Interviewer: The target is a PF09365 family protein from Leptospira borgpetersenii, and the binder is a 90-residue minibinder.

Target sequence: MLRPSTLDFLKKLAKNNSKSWLEKNKDLFVEAKADFENLITELIVGLAKSNPSLAEVDPKKCIFRIYRDVRFSKNKEPYKTNFGASIGATGKDLGKPLFYLHVQPGGESFLAGGLYMPDSPTLKKVREHILKNSKSLKKSFRKKSLLKNSADFRI

Starting binder sequence, our first reference: DEEEEDAYVRRAAKFLKAVPGQEMTDEQREKFRRLGRVRLEVVRKLKARGKPVTAKNFLEILLENPDLARRYLKENEGHDFFLIILPLDQ

A model of the two together, with the target as the first chain:
Amino acid sequence: MLRPSTLDFLKKLAKNNSKSWLEKNKDLFVEAKADFENLITELIVGLAKSNPSLAEVDPKKCIFRIYRDVRFSKNKEPYKTNFGASIGATGKDLGKPLFYLHVQPGGESFLAGGLYMPDSPTLKKVREHILKNSKSLKKSFRKKSLLKNSADFRI
Amino acid sequence: DEEEEDAYVRRAAKFLKAVPGQEMTDEQREKFRRLGRVRLEVVRKLKARGKPVTAKNFLEILLENPDLARRYLKENEGHDFFLIILPLDQ
Repeated sequence: MLRPSTLDFLKKLAKNNSKSWLEKNKDLFVEAKADFENLITELIVGLAKSNPSLAEVDPKKCIFRIYRDVRFSKNKEPYKTNFGASIGATGKDLGKPLFYLHVQPGGESFLAGGLYMPDSPTLKKVREHILKNSKSLKKSFRKKSLLKNSADFRI
Repeated sequence: DEEEEDAYVRRAAKFLKAVPGQEMTDEQREKFRRLGRVRLEVVRKLKARGKPVTAKNFLEILLENPDLARRYLKENEGHDFFLIILPLDQ
């Protein structure tokens, strides 16, 4: 559960997006980031119940930096106005769940969940089952495992 | 409606930039807009059933409605990820 102060910090950062402001308000940033880290820890624990390979994922390694790459952007503001984390197996295992949590004020927060599907034969098989019969999709589709994990995370 | 489609596309662009590090192309934008339309149809079905918009309920609607599932999978073709994007309340 995310503290209201964490979203308030991101709102203030969006209005005062400068190095000098963040330096003066570093305590607020450290507290907001720690709160987000705790949320990611809880999410990993919940996901690990149905995805044991996630049990050893370090929450700090899932969290994206707050710095923007502004080298090729017209917008030169140095910081993102969101926290973000990507949670997934580090291997190249097809069909493993991948989650992305995006926290941003103004109704912009979202959870993305999915399967890593670069394998054309697997994707073709899923398409054929859906086009022919939705019942096959219910039986063996690895999406059910992702669905169970996502269902434990209240939106 | 068009505002919710725009919001879906905006969130997909944020995902693409954050996770794979890609800028959304015009072709991807139109695919995600069509995905946003499927999402709206699913949400309407959930509201009609009095069910909350959750990942579990979203997938159950797709599994029960092969035409919606077919459209959703078609528009995900060519992406590295097969994704469900769920807005969170603040």

Every structure and every effect on binding discussed here comes from computation, with an interface score and not an experiment behind each comparison. The first candidate carries Arg11→Lys + Phe82→Ser, in the binder's first helix and its strand. How does it compare?

Designer: It is expected to be a weaker binder, so the reference stays. In the reference, the Arg11 side chain hydrogen-bonds to the backbone of the target's Gly107 and lies against Phe110, while Phe82 pairs backbone to backbone with the target's Leu115. The candidate has no reliably predicted placement. Lysine keeps the positive charge, so the swap of a large apolar ring for a small polar serine may matter more, though the pair is not separated.

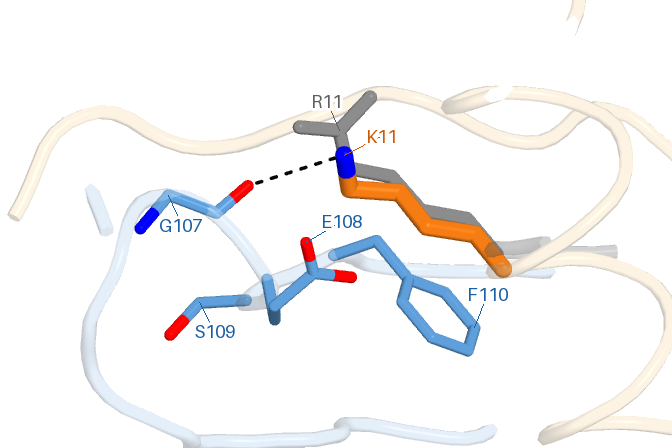
Arg11→Lys beside the target's Gly107, Glu108, Ser109 and Phe110; old side chain gray, new one orange, target residues blue. Here and below, any dashes link polar atoms that lie close in one sampled model; the text goes by what most predictions agree on, which may be fewer bonds.

Interviewer: Next, Phe81→Trp + Pro87→Phe, both in the strand.

Designer: The two designs are level by the score, and the reference is kept. Phe81 sits against the target's Leu98 and Tyr116; Trp81 keeps only Tyr116. At 87, proline and phenylalanine alike make only marginal contact with Ser109 and Phe110. Arg11 also picks up a salt bridge with the target's Glu108. Tryptophan remains large and aromatic, which may be why the change is tolerated.

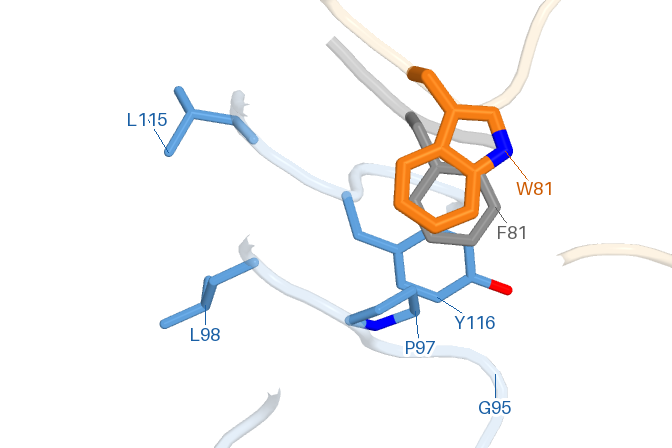
Phe81→Trp, with the target's Gly95, Pro97, Leu98, Leu115 and Tyr116.

Interviewer: Then a candidate with Arg11→Leu in helix 1, Leu59→Ile in helix 3 and Glu77→Lys in helix 4.

Designer: No real difference is predicted, and the reference remains. Leu11 gives up the hydrogen bond to Gly107 but rests on the target's Glu108 and Phe110. Ile59 gains contact with Leu147, where Leu59 had no steady partner. Lys77 loses Glu77's salt bridge with the target's Arg127, as expected when two positive charges face each other. The new apolar contacts may offset the lost polar ones.

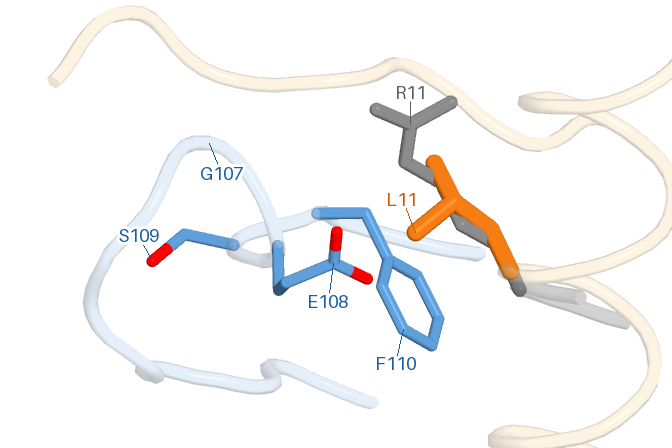
Arg11→Leu, with the target's Gly107, Glu108, Ser109 and Phe110.

Interviewer: What about Phe15→Ile + Phe81→Val, one in helix 1 and one in the strand?

Designer: This candidate is inferior by the score, leaving the reference unchanged. Phe15 covers the target's Tyr100, Phe110 and Ala112, and Phe81 covers Leu98 and Tyr116. With both rings gone, the model finds no dependable placement. Both newcomers are apolar but smaller and not aromatic, so lost bulk is a plausible reason; which position matters more is unknown.

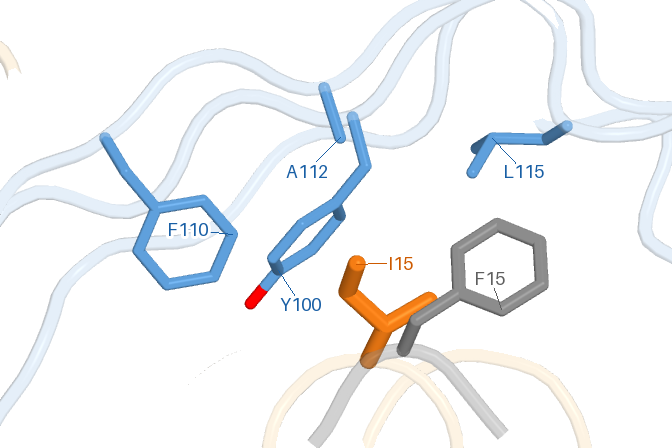
Phe15→Ile, with the target's Tyr100, Phe110, Ala112 and Leu115.

Interviewer: Now two changes in helix 3: Ala55→Met + Leu63→Gly.

Designer: It is expected to be a stronger binder and becomes the reference, carrying both replacements. The contacts don't say why. Met55 merely grazes the target's Gly113, where Ala55 grazed Ile155. Gly63 gives up Leu63's packing against Leu137 and stays only loosely near Ser134 and Leu137.

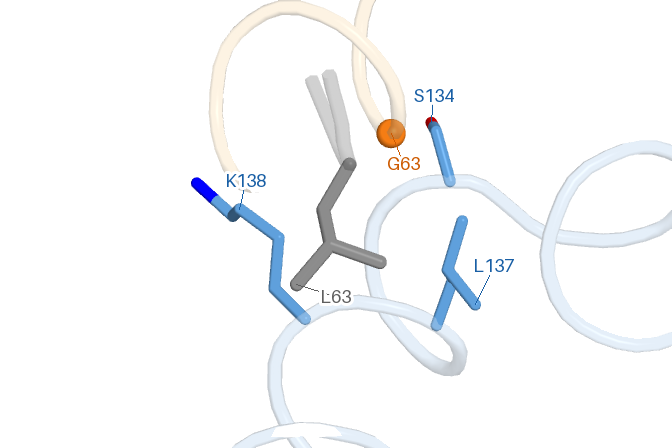
Leu63→Gly, with the target's Ser134, Leu137 and Lys138.

Interviewer: On that background, Val19→Leu in helix 1 joins Phe81→Leu in the strand.

Designer: A weaker binder, according to the prediction, so the reference holds. Leu19 actually reaches further than Val19, touching the target's Ser86 and Leu98 as well as Tyr100. Leu81, however, keeps Tyr116 and loses Leu98, and Glu77 loses its salt bridge with Arg127. Trp81 also missed Leu98 without a penalty, so the missing aromatic ring may be what counts at 81.

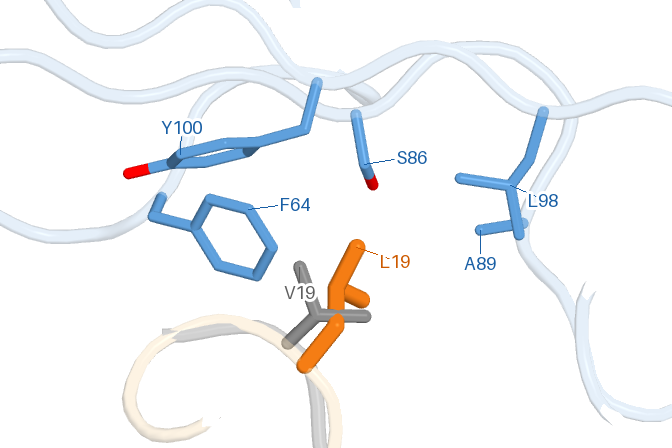
Val19→Leu, with the target's Phe64, Ser86, Ala89, Leu98 and Tyr100.

Interviewer: The next candidate changes the strand and the loop after it: Phe81→Asn + Phe82→Gly + Leu88→Val.

Designer: By the score it is far inferior, and the reference stands. Phe82 now packs against the target's Leu123 and Val126 besides its backbone pairing with Leu115. Leu88 pairs through its backbone with Ser109 and covers Ser109, Phe110 and Ile155. None of this survives as a trustworthy pose. Asparagine is polar and glycine has no side chain, so both suit an apolar surface poorly; the share due to Val88 can't be told.

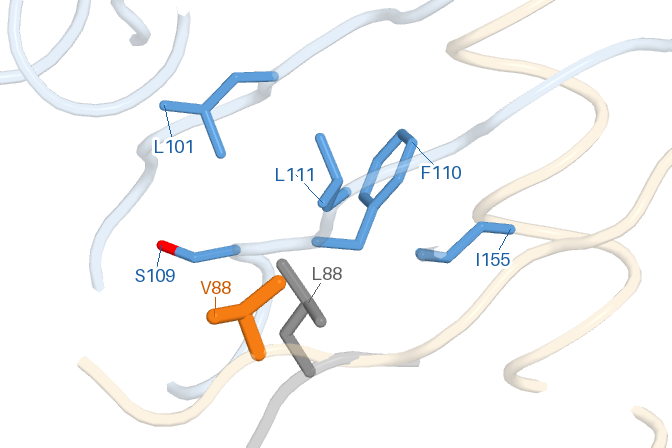
Leu88→Val, with the target's Leu101, Ser109, Phe110, Leu111 and Ile155.

Interviewer: Ala18→Met + Leu73→Pro touches helices 1 and 4.

Designer: A much weaker binder is expected, and the reference is retained. Ala18 sits on the target's Tyr100; Leu73 sits on Arg127, Ile130 and Leu131. The candidate has no firm placement. Proline fits badly inside a helix, which likely disturbs helix 4, though Met18 could contribute.

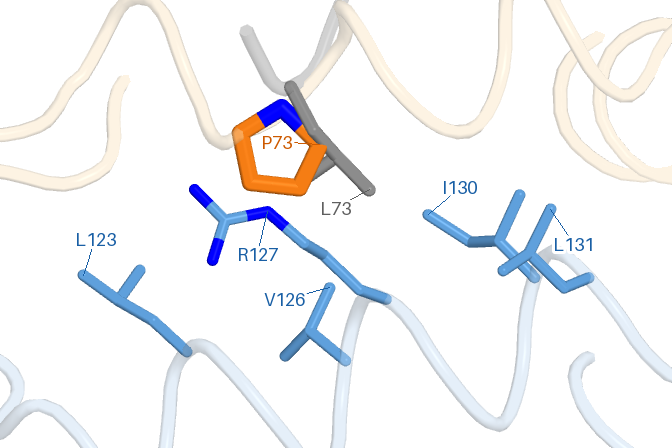
Leu73→Pro, with the target's Leu123, Val126, Arg127, Ile130 and Leu131.

Interviewer: Next come Lys51→Glu in a loop, Ala69→Leu in helix 4 and Phe81→Tyr in the strand.

Designer: This one is superior by the score and is the new reference, with all three carried forward. Leu69 packs against the target's Arg127, Ile130 and Leu131, which Ala69 hardly reached. Tyr81 keeps Leu98 and Tyr116, and residue 51 has no steady contact either way. Phe82 gains Pro118, while Leu73 loses Ile130, Glu77 its salt bridge with Arg127, and Asp80 its packing on Met117. The larger apolar side chain at 69 is a likely contributor, but the three aren't separated.

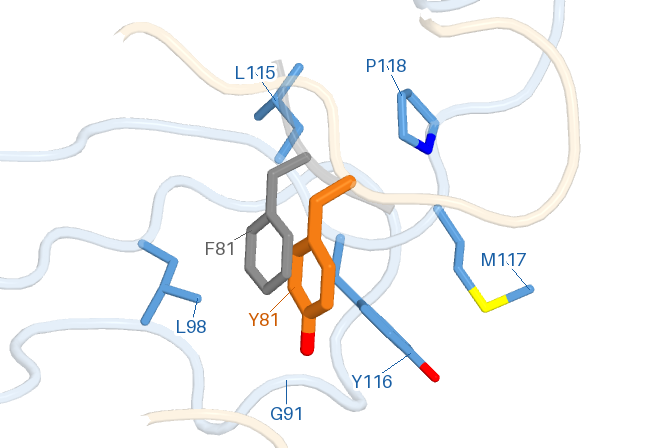
Phe81→Tyr, with the target's Gly91, Leu98, Leu115, Tyr116, Met117 and Pro118.

Interviewer: Leu59→Ile returns, this time with Leu88→Phe.

Designer: The score barely distinguishes it from the reference, which stays. Ile59 packs on the target's Ile130, Leu147 and Ala151. Phe88 keeps the backbone pairing with Ser109 and spreads over Leu39, Leu101, Ser109, Phe110 and Ile155. Met55 gains Ala112. Both positions remain apolar, which may explain the tolerance, yet the added contacts bring no predicted gain.

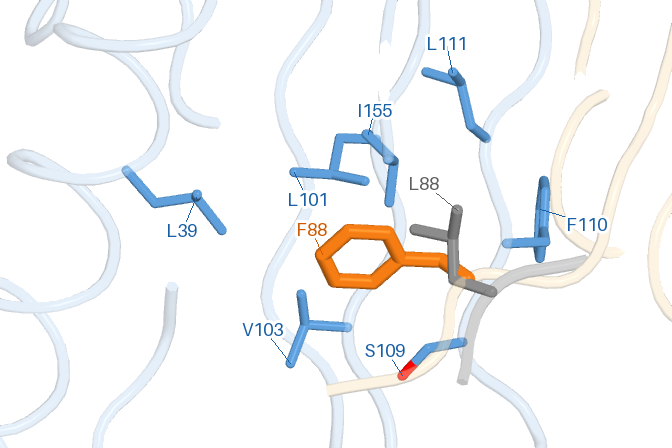
Leu88→Phe, with the target's Leu39, Leu101, Val103, Ser109, Phe110, Leu111 and Ile155.

Interviewer: Three replacements in helix 3 now: Met55→Arg + Asn57→Tyr + Gly63→Ile.

Designer: It is expected to bind much more weakly, so the reference is unchanged. Arg55 hydrogen-bonds to the target's Ser150 and touches Met117, and Ile63 reaches Lys138 and Phe141; Tyr57 finds nothing steady. But the whole pose shifts: Phe15 trades Leu98 and Phe110 for Leu115, and Leu69 loses Leu131. The new contacts seem not to repay that disruption, and the culprit isn't isolated.

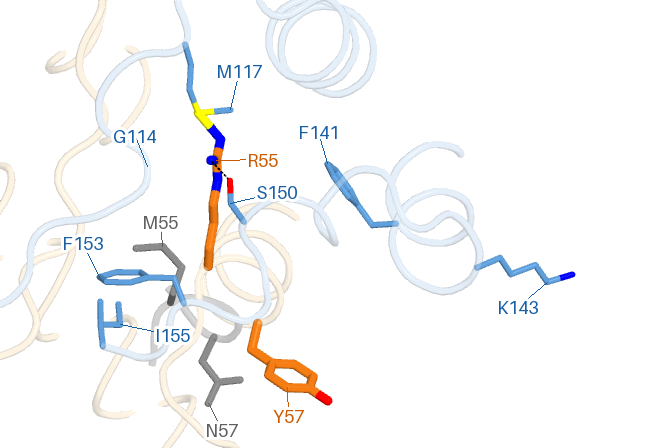
Met55→Arg and Asn57→Tyr, with the target's Gly114, Met117, Phe141, Lys143, Ser150, Phe153 and Ile155.

Interviewer: Then two modest-looking swaps, Ala18→Gly in helix 1 + Leu88→Ile in the loop after the strand.

Designer: The candidate is greatly inferior by the score, and the reference remains. Ala18's contact with the target's Tyr100 and Leu88's with Ser109 and Phe110 both disappear, as no confident placement emerges. Glycine has no side chain to offer Tyr100, but isoleucine is about as large and apolar as leucine, so the size of the drop isn't really explained.

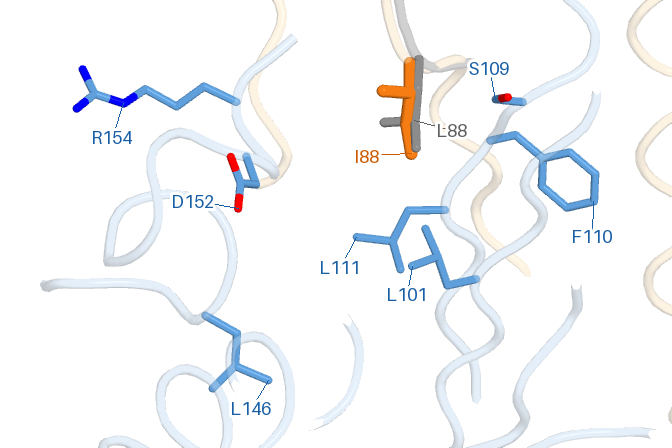
Leu88→Ile, with the target's Leu101, Ser109, Phe110, Leu111, Leu146, Asp152 and Arg154.

Interviewer: Arg39→His in helix 2 + His79→Leu in the loop before the strand?

Designer: A stronger binder is predicted, and both replacements enter the reference. Their own contacts give no reason: residue 39 has no steady partner before or after, and Leu79 loses His79's packing on the target's Met117. Elsewhere, Met55 gains Leu111 and Ala112, and Gln90 gains a hydrogen bond to Ser109, while Glu77 loses Leu123 and Phe82 loses Pro118.

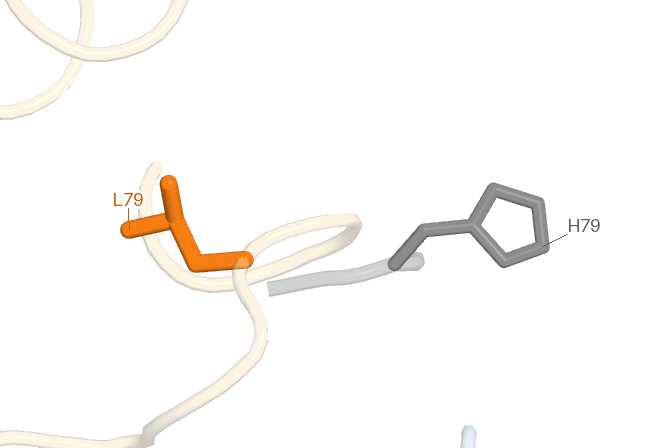
His79→Leu, with the old binder laid onto the new pose and no target residue close enough to be drawn.

Interviewer: Asp80→Ile + Ile84→Ser comes next, at the strand's start and middle.

Designer: The prediction is a far weaker binder; the reference holds. Asp80 pairs backbone to backbone with the target's Met117 and packs on it, whereas Ile80 touches only Tyr116. Ser84 keeps Ile84's backbone pairing with Gly113. Met55 loses Leu111 and Ala112, and Phe82 loses Val126. The lost Met117 pairing may contribute, as may a polar side chain at 84; the pair doesn't say which dominates.

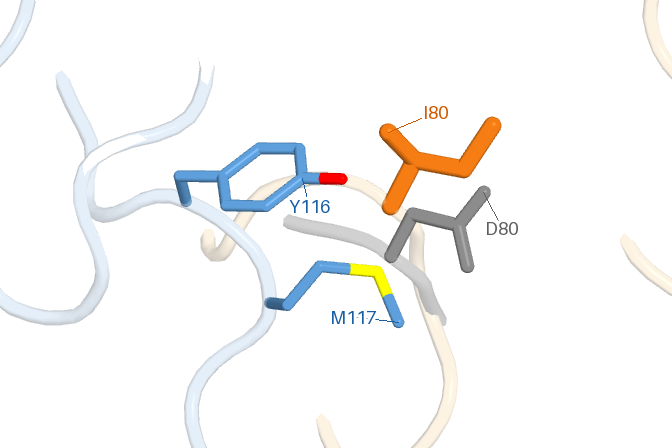
Asp80→Ile, with the target's Tyr116 and Met117.

Interviewer: And Leu79→Trp + Phe82→Val?

Designer: Far inferior by the score, so the reference is kept. Val82 retains the backbone pairing with the target's Leu115, but its side chain meets Met117 instead of Leu123 and Val126. Trp79 comes only loosely near Leu123. Phe15 loses Leu98, and Gln90 loses Ser109. Valine is probably too small to replace the ring at 82, though Trp79 may share the blame.

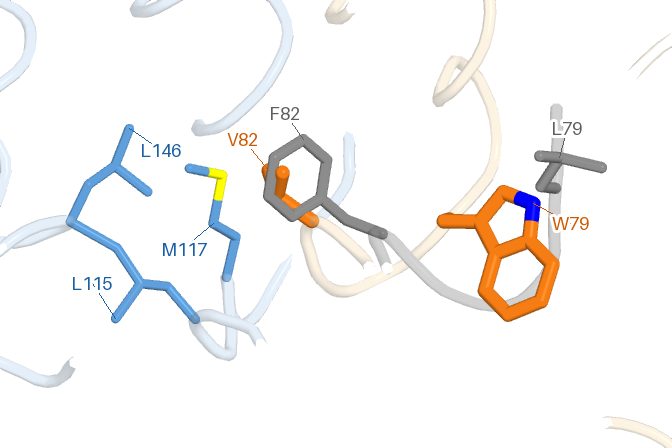
Phe82→Val and Leu79→Trp, with the old binder laid onto the new pose and the target's Leu115, Met117 and Leu146.

Interviewer: Here a charge goes into helix 1: Ala18→Glu, with Leu86→Ile in the strand.

Designer: It comes out roughly equal, and the reference stays. Glu18 forms a salt bridge with the target's Lys80, hydrogen-bonds to Asn82 and Tyr100, and also packs on Phe64. Ile86 keeps Leu86's backbone pairing with Leu111. Opposite charges suit each other here, yet no net gain is predicted, and the contacts don't show why.

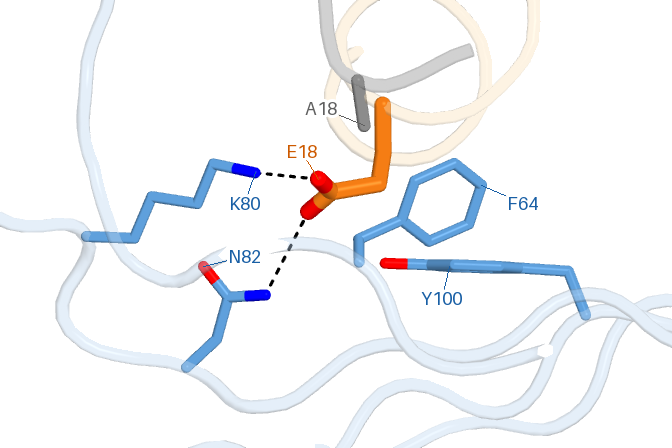
Ala18→Glu, with the target's Phe64, Lys80, Asn82 and Tyr100.

Interviewer: Arg70→Asp in helix 4 + Tyr81→Phe in the strand?

Designer: This candidate is expected to be a stronger binder and becomes the reference. Arg70 had no steady contact; Asp70 forms a salt bridge with the target's Arg127, a sensible match of opposite charges. Phe81, the starting residue restored, keeps Leu98 and Tyr116. Pro66 gains Leu131, while Gln90 loses Ser109. The new salt bridge is the likelier reason, but the two changes came together.

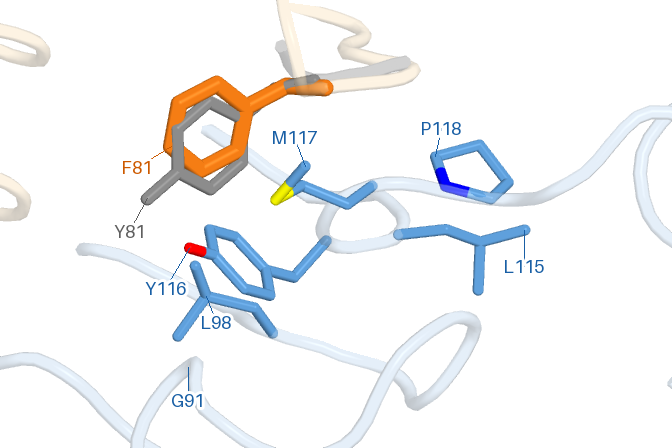
Tyr81→Phe, with the target's Gly91, Leu98, Leu115, Tyr116, Met117 and Pro118.

Interviewer: Which design is best overall?

Designer: That last one, which is predicted to bind far more strongly than the starting design. It carries Arg39→His, Lys51→Glu, Ala55→Met, Leu63→Gly, Ala69→Leu, Arg70→Asp and His79→Leu.

Final binder sequence: DEEEEDAYVRRAAKFLKAVPGQEMTDEQREKFRRLGRVHLEVVRKLKARGEPVTMKNFLEILGENPDLLDRYLKENEGLDFFLIILPLDQ

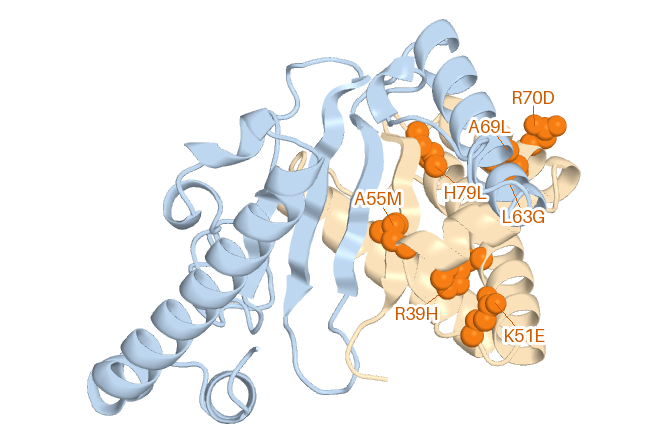
The whole final complex, target pale blue and binder pale orange, with side chains that differ from the start as orange spheres.

Interviewer: So what does this target want from a binder?

Designer: The predictions favor a strand that pairs with the target's own, with backbone bonds from 80, 82, 84, 86 and 88 to Met117, Leu115, Gly113, Leu111 and Ser109. Position 81 favors an aromatic ring: Phe, Tyr and Trp all hold up, while Val, Leu and Asn appear only in weaker candidates. Position 82 favors Phe; Ser, Gly and Val all sit in losing combinations. Leu or Phe serves at 88, whereas Val and Ile coincide with large losses.

On helix 1, Phe15 covers Tyr100, Phe110 and Ala112, and its one tested substitute, Ile, came in a weaker pair. Ala18 suits Tyr100; Glu is tolerated, but Met and Gly each came in a much weaker pair. Lys14 and Arg10 offer positive charge to Glu108, though neither was varied. Position 11 looks more forgiving, since Leu does about as well as Arg.

On helix 4, leucines at 69 and 73 meet the apolar patch around Ile130 and Leu131, and an acid at 70 answers Arg127.

What to avoid, then, is polar or shrunken side chains at 81 and 82, and proline within helix 4. Most of these warnings come from combined replacements, so they are leanings, not proofs. Nor is adding contacts enough: several candidates gained them with no predicted benefit.